# Nanobody variants against a Halorubrum DUF2249 protein

The target is a DUF2249 domain-containing protein from Halorubrum.

Target sequence: MELETTALERTDAPADRPVETLDVRELGPPEPLRQTLELLADLPDETVLVQRNDRAPQFLYPKLDDRGYAHETVETDDAVVTAIWDEEDDAGGADGTAEVGDR

Starting nanobody, numbered sequentially along the chain: EVQLLESGGGEVQPGGSLRLSCAASGFTFSPYFMSWYRQAPGKQREWVSTIDTDGSTYYAESVKGRFTISRDNAKNTLYLQMSSLRAEDTAVYYCARFDMPHDGDRGAKPAHVWGQGTLVTVKP

In silico complex, binder last:
Amino acid sequence: MELETTALERTDAPADRPVETLDVRELGPPEPLRQTLELLADLPDETVLVQRNDRAPQFLYPKLDDRGYAHETVETDDAVVTAIWDEEDDAGGADGTAEVGDR
Amino acid sequence: EVQLLESGGGEVQPGGSLRLSCAASGFTFSPYFMSWYRQAPGKQREWVSTIDTDGSTYYAESVKGRFTISRDNAKNTLYLQMSSLRAEDTAVYYCARFDMPHDGDRGAKPAHVWGQGTLVTVKP
């Protein structure tokens, strides 16, 4: 719990959200990719997923982009951590963004 | 039509060996990661081993040093050599090809193409 919160603070992931974790450090391909995408498909959009891997999950990134997820990877002492969240929560879901005048 | 057909299962004594085969049809093996999974009675299907296109191999911790995955791309055949078998290795073993889901829908889950499985029983 505390370690996930600390890693998330080093990213632009939205705060004060439910957090789900997935540890894939001892799995071989395609299991890190499969389990991550399966979990994301089942999670509520407001939940932030934290994947713990032994390396940067480079094949995952294009699949996250295709699905409209924002993501950011940081290294910790014992893992390469990727935070994954709904891109629309990141991209200014602020209501009342009123643009007056020309666009 | 894409099909995977496992064979080579059977009954064996503890400490024994078996070699499983998986024949593929309807696609060419060489560009795919190919994997073995197993499912013991009453348990979830679990990953056992994967072999990459370049021959790199990966194993679940529970089978390292006892199982060897290999492939023969010319024959479209995947193998699992199992040795030092134990009672906990009793399961139906499945050959699998991992399929990436289509783009777009966030709800789309990754899939595998599965074989029908071959039963391995390690006698007590």

All structures and outcomes here are computed predictions, plausible but untested by experiment.

## CDR3 and the target's helices

What does G104->A in CDR3 do to the starting nanobody?

Computed binding stays about level, and the start remains the current lead. Glycine only grazes target D66 and R67, while alanine's methyl group rests against D66. Elsewhere, binder M100 meets target L37 and binder H112 leaves target R34.

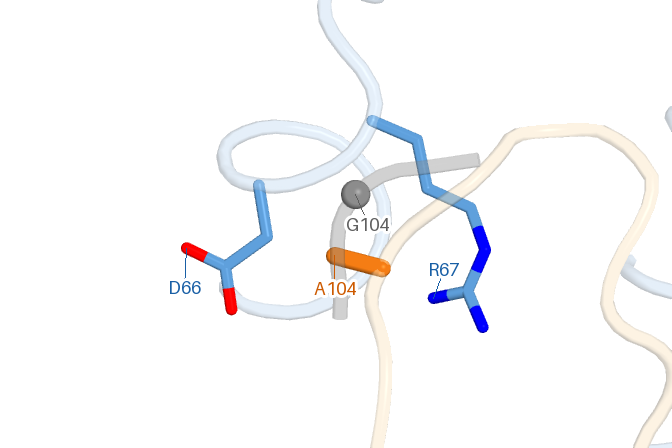
G104->A beside target D66 and R67, with the old side chain in gray, the new in orange and target residues in blue. The close-ups each come from a single predicted structure, whose polar contacts are dashed; the text goes by what most predictions agree on, which may be fewer bonds.

How does F98->D, also in CDR3, fare?

Computed binding drops sharply. The phenylalanine ring lies against target P30, L33 and R34, and a short, charged aspartate probably cannot cover that largely nonpolar surface. The mutant has no reliable placement on the target, so its contacts are unknown.

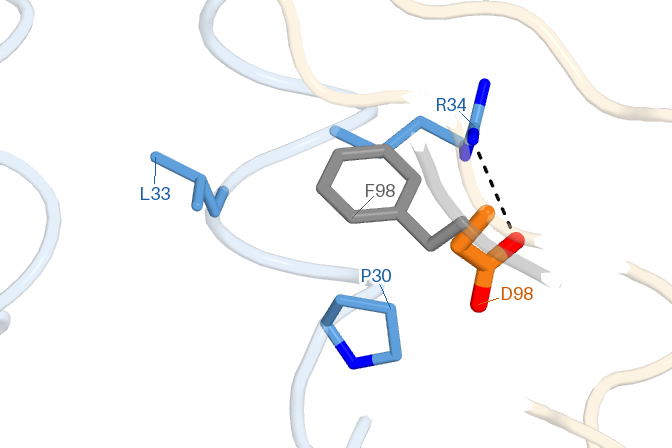
F98->D with target P30, L33 and R34.

What comes of S35->Y + D103->R, in CDR1 and CDR3?

Computed binding goes far down, and no dependable complex emerges. Binder D103 sits near the like charge of target D66, so arginine looks reasonable there. Binder S35 just brushes target P29 and P30, where tyrosine may lack room. The two effects cannot be separated.

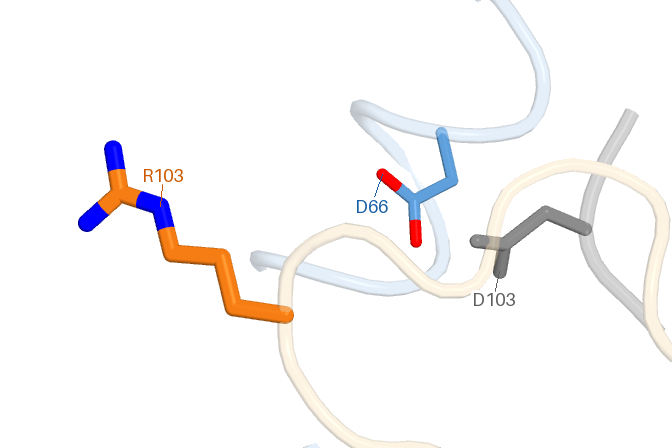
D103->R near target D66, overlaid on the earlier design's pose.

Which way does G107->K in CDR3 move computed binding?

It goes up, and this mutant becomes the current lead. Glycine hardly reaches target A41, whereas lysine forms a hydrogen bond to its backbone, plausibly securing the loop near the end of a helix. Binder M100 also gains target L37, while binder P110 loses target E38.

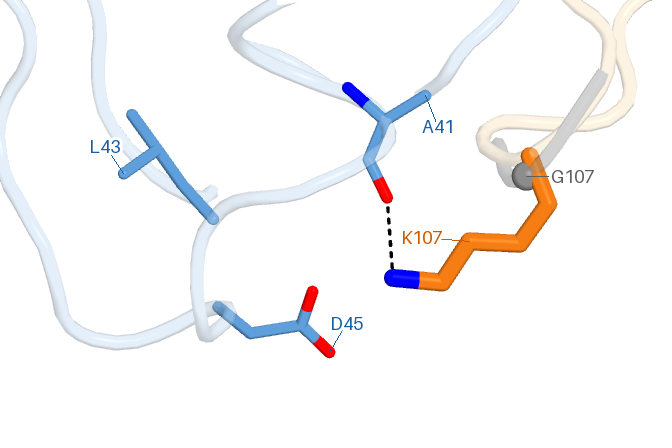
G107->K with target A41, L43 and D45.

With K107 in place, what follows from F98->R + G104->K?

Computed binding falls steeply, leaving the bound arrangement uncertain. The ring against target P30 and R34 is gone, and arginine may be repelled by R34. Lysine could suit nearby target D66 or repel target R67, but its own effect is not isolated.

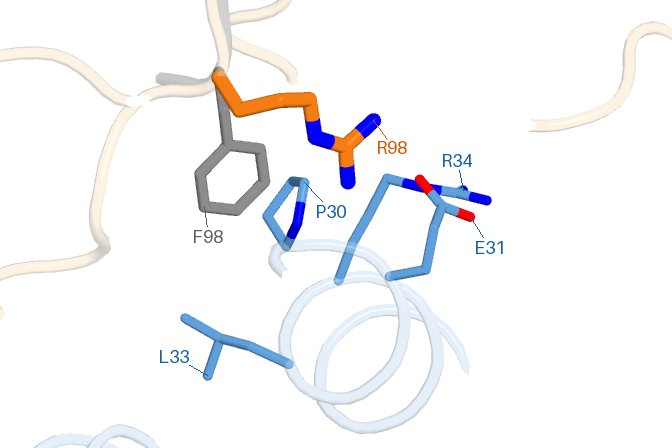
F98->R overlaid on the earlier design's pose, with target P30, E31, L33 and R34.

## The target's proline loop and its surroundings

What is the effect of T50->E in CDR2?

There is a large fall in computed binding. Threonine sits against target P29 and hydrogen-bonds to its backbone. Glutamate touches target P29 and P30 but loses that bond, probably because a carboxylate has no hydrogen to donate to a backbone carbonyl. Binder F33 also parts from target P29, and binder W47 from target L27.

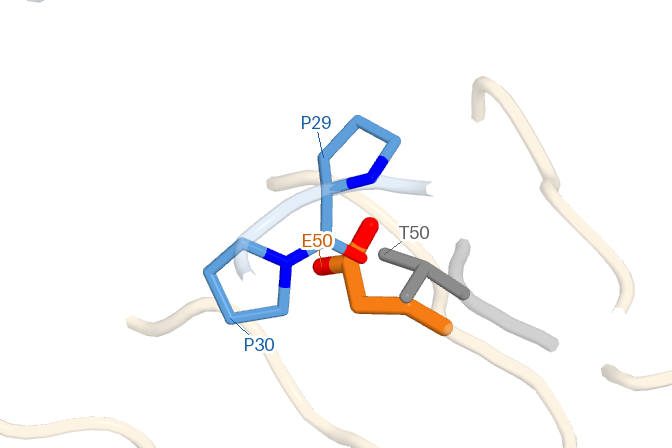
T50->E beside target P29 and P30.

How does F98->E + G104->W compare with the current lead?

Computed binding is far lower, and the mutant cannot be placed with confidence. Again a charge replaces the ring that covers target P30 and R34. That is a likely cause, though a bulky tryptophan near target D66 and R67 could contribute.

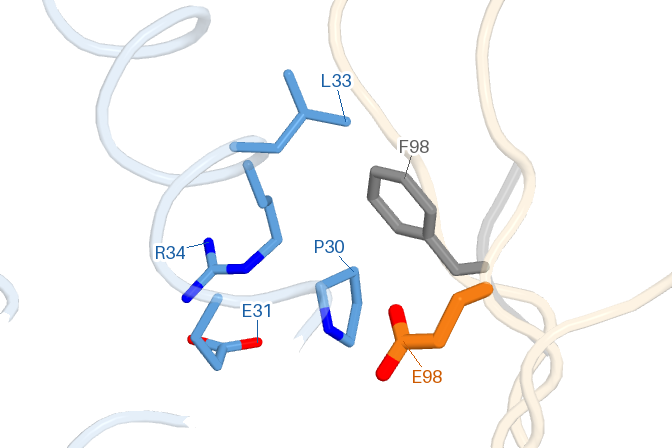
F98->E overlaid on the earlier design's pose, with target P30, E31, L33 and R34.

And what of F98->E + K107->G?

Computed binding plunges, with no trustworthy structure to inspect. The edits remove both the ring on target P30 and R34 and the lysine bonded to target A41. Since the starting nanobody has a defined placement with G107, the glutamate is the stronger suspect.

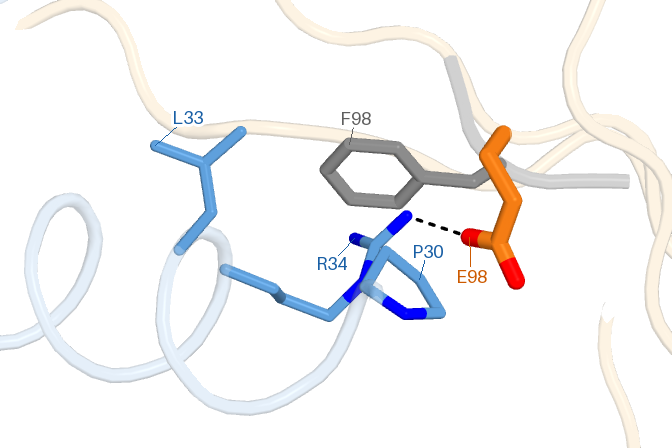
F98->E with target P30, L33 and R34.

What happens with F33->W + A108->S, in CDR1 and CDR3?

Computed binding rises, and both edits join K107 in the current lead. Phenylalanine meets only target P29, while the larger tryptophan spans target P29, P30, L33 and F59. Binder residue 108 keeps its backbone hydrogen bond to target R67 with either side chain. The wider nonpolar coverage suggests a reason for the gain, but this pair alone cannot assign the credit.

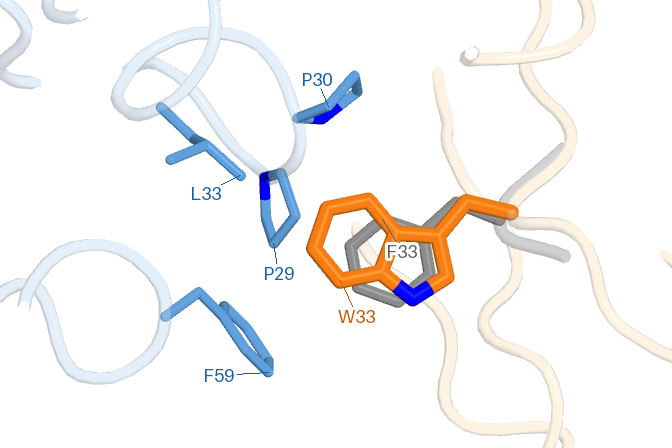
F33->W with target P29, P30, L33 and F59.

## The acidic site and the surface around target F59

Where does R106->I in CDR3 take computed binding?

It goes down a long way. Arginine forms salt bridges with target D45 and D86, hydrogen-bonds to the backbone of target R67 and G68, and lies against R67 and Y69. Isoleucine keeps only the contact with R67, so this site appears to need arginine's charge and hydrogen-bond donors. Target L33 also trades binder W33 for M100.

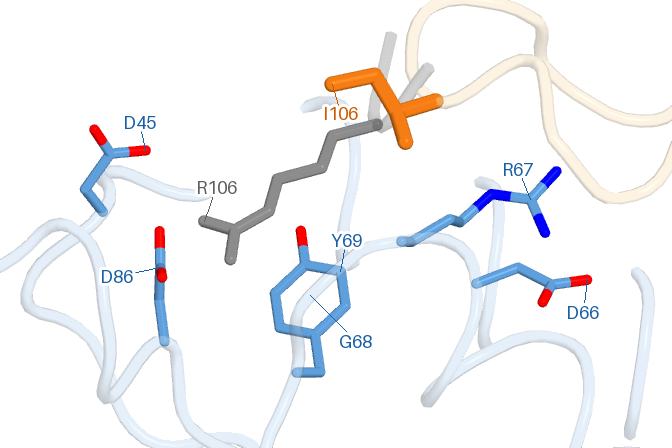
R106->I with target D45, R67, G68, Y69 and D86.

What does D52->I in CDR2 change?

Computed binding goes up, and I52 is carried into the current lead. Aspartate scarcely meets target F59, while isoleucine settles against it. A branched hydrocarbon likely suits that aromatic ring better than a charge that prefers water.

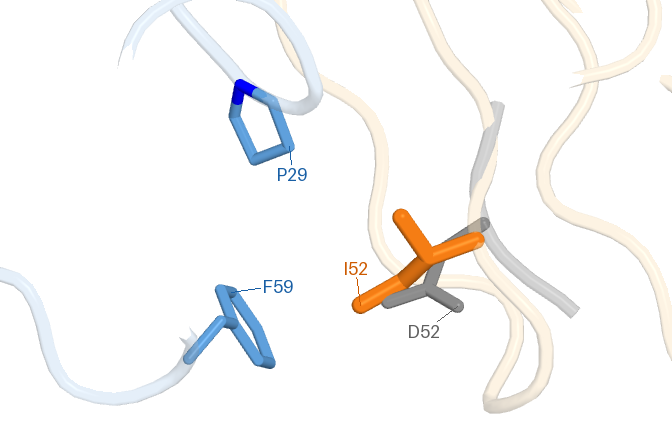
D52->I beside target P29 and F59.

How does the nanobody respond to I52->K + S108->G?

Its computed binding falls heavily. Lysine touches target P29 instead of F59, and target L33 loses binder W33 while gaining M100. Glycine preserves the backbone hydrogen bond to target R67, though it may loosen CDR3. Poorer nonpolar packing is a plausible cause, but either edit could contribute.

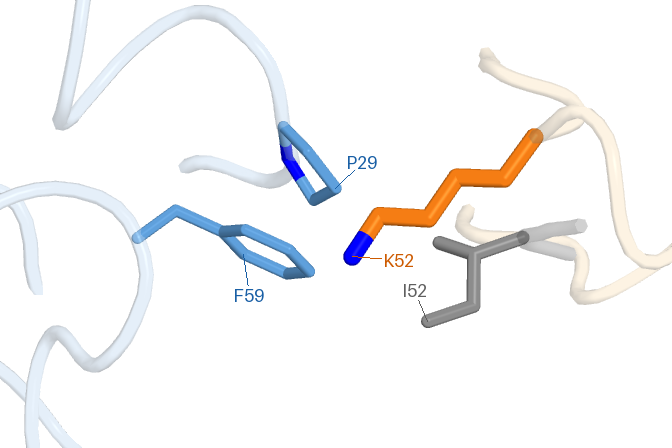
I52->K beside target P29 and F59.

## The centre of the interface and its edges

What results from P110->W in CDR3?

The mutant ranks far below the current lead in computed binding. Proline rests on target R34 and L37, and tryptophan adds target L33. However, binder W33 loses target L33, binder I52 moves from target F59 to P29, and binder M100 loses target L37. The large ring seems to displace its neighbours, and the loop may also miss proline's rigidity.

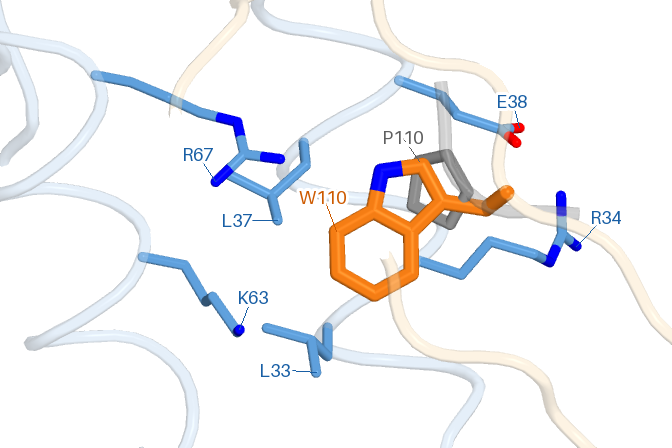
P110->W among target L33, R34, L37, E38, K63 and R67.

What does F98->E do on its own?

Computed binding drops sharply. Of the ring's partners, target P30, L33 and R34, glutamate keeps only P30, and it brings a negative charge close to target E31. Among other shifts, binder M100 leaves target L37 and K63 for L33, and binder W47 loses a hydrogen bond to the backbone of target P29. This edit is enough for a large loss, which supports the missing ring as a shared problem in the other mutants at this position.

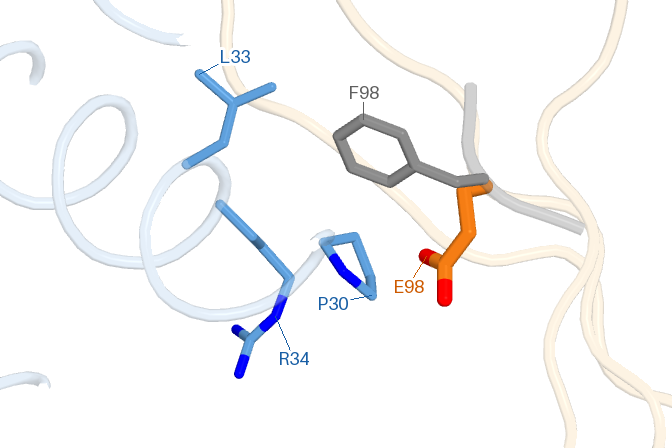
F98->E beside target P30, L33 and R34.

Does G104->I move computed binding up or down?

It makes no appreciable difference, so the current lead keeps glycine. Like alanine, isoleucine turns a glancing approach to target D66 into a contact, while binder R106 stops resting against target R67. Extra nonpolar bulk seems to offer little beside these charged residues.

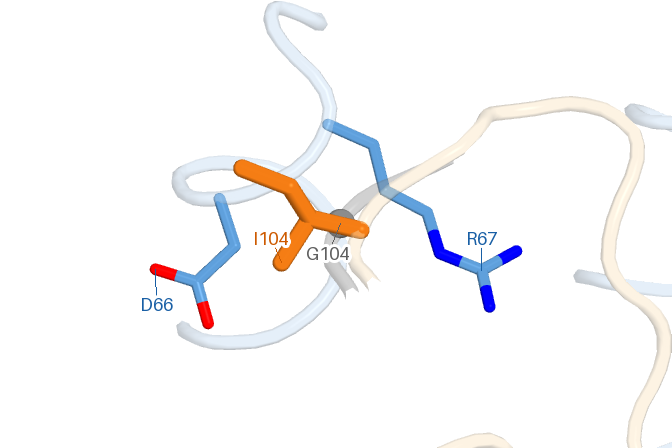
G104->I with target D66 and R67.

What is the outcome of W33->Y in CDR1?

Computed binding goes down. Tyrosine retains target P29 but gives up P30, L33 and F59. Binder I52 also loses target F59, and binder W47 its hydrogen bond to target P29. Tyrosine thus resembles the original phenylalanine, suggesting that it takes tryptophan's double ring to span this patch.

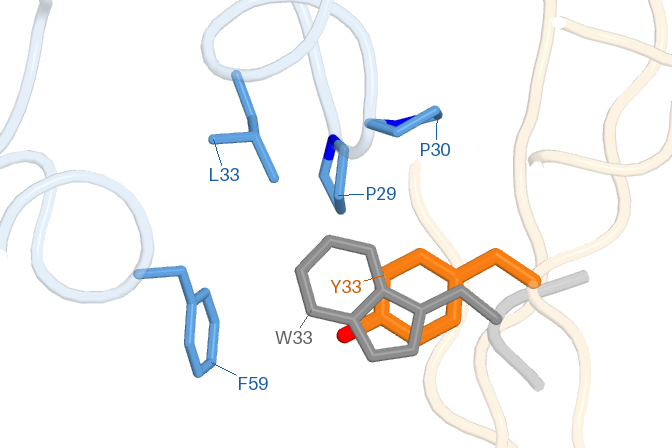
W33->Y with target P29, P30, L33 and F59.

How does H112->L in CDR3 turn out?

Computed binding holds roughly steady, and histidine stays. It only skims target P30, E31 and R34, whereas leucine lies against R34. The contacts do not explain why that closer fit brings no gain.

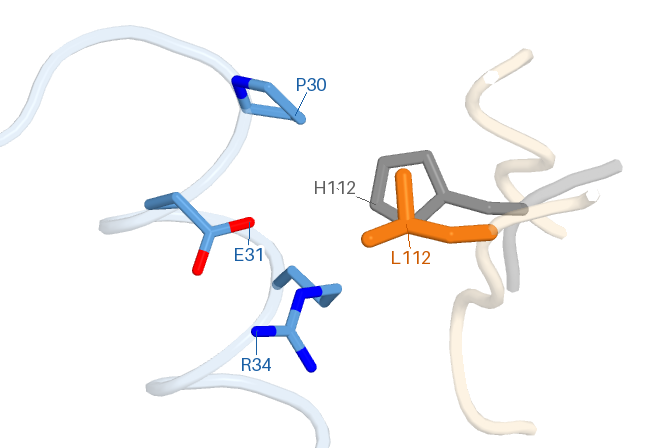
H112->L near target P30, E31 and R34.

What about K109->N, in the same loop?

There is little change in computed binding, and the edit is not kept. Lysine touches target E38 and A41 and forms a salt bridge with target D42, while asparagine retains only E38. The bridge may be worth little because water competes for both charges.

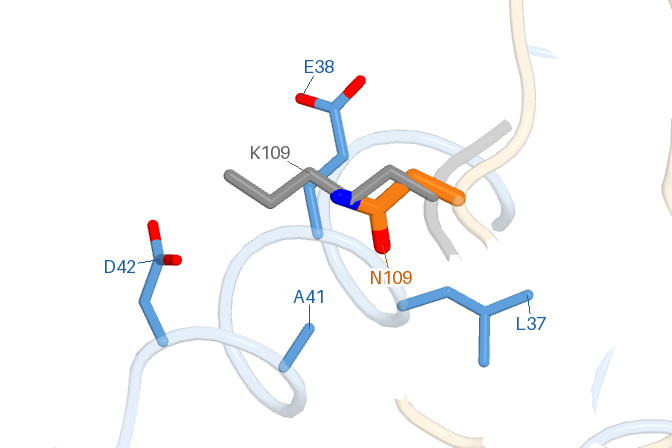
K109->N with target L37, E38, A41 and D42.

## The whole interface

The best design overall carries F33->W + D52->I + G107->K + A108->S, and its computed binding is far above that of the start.

Its sequence: EVQLLESGGGEVQPGGSLRLSCAASGFTFSPYWMSWYRQAPGKQREWVSTIITDGSTYYAESVKGRFTISRDNAKNTLYLQMSSLRAEDTAVYYCARFDMPHDGDRKSKPAHVWGQGTLVTVKP

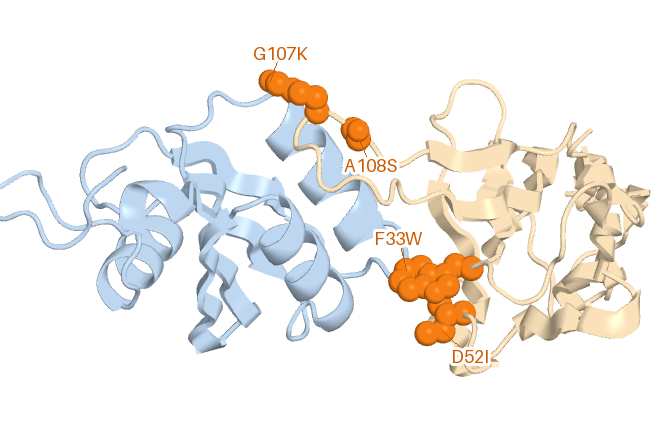
The final complex, with the target in pale blue, the binder in pale orange and the side chains that differ from the start as orange spheres.

The predictions favor a binder that covers target P29, P30, L33 and F59 with nonpolar side chains: tryptophan at binder position 33, isoleucine at 52 and phenylalanine at 98. Beside these, a compact proline at 110 suits target R34 and L37. Binder Y37, W47 and Y58 line the stretch from target L27 to E31, and binder M100 meets target L37 and K63, though no mutant tests these positions.

The favored polar contacts are binder R106 reaching target D45 and D86, and binder T50 and K107 bonding to the backbone of target P29 and A41, respectively. Binder positions 104, 109 and 112 tolerate the single edits tried, so a contact gained or lost need not change predicted binding.

The predictions argue against charge at binder positions 50, 52 and 98, a smaller ring at 33, a nonpolar replacement at 106, and bulk at 110 that disturbs the neighbouring contacts.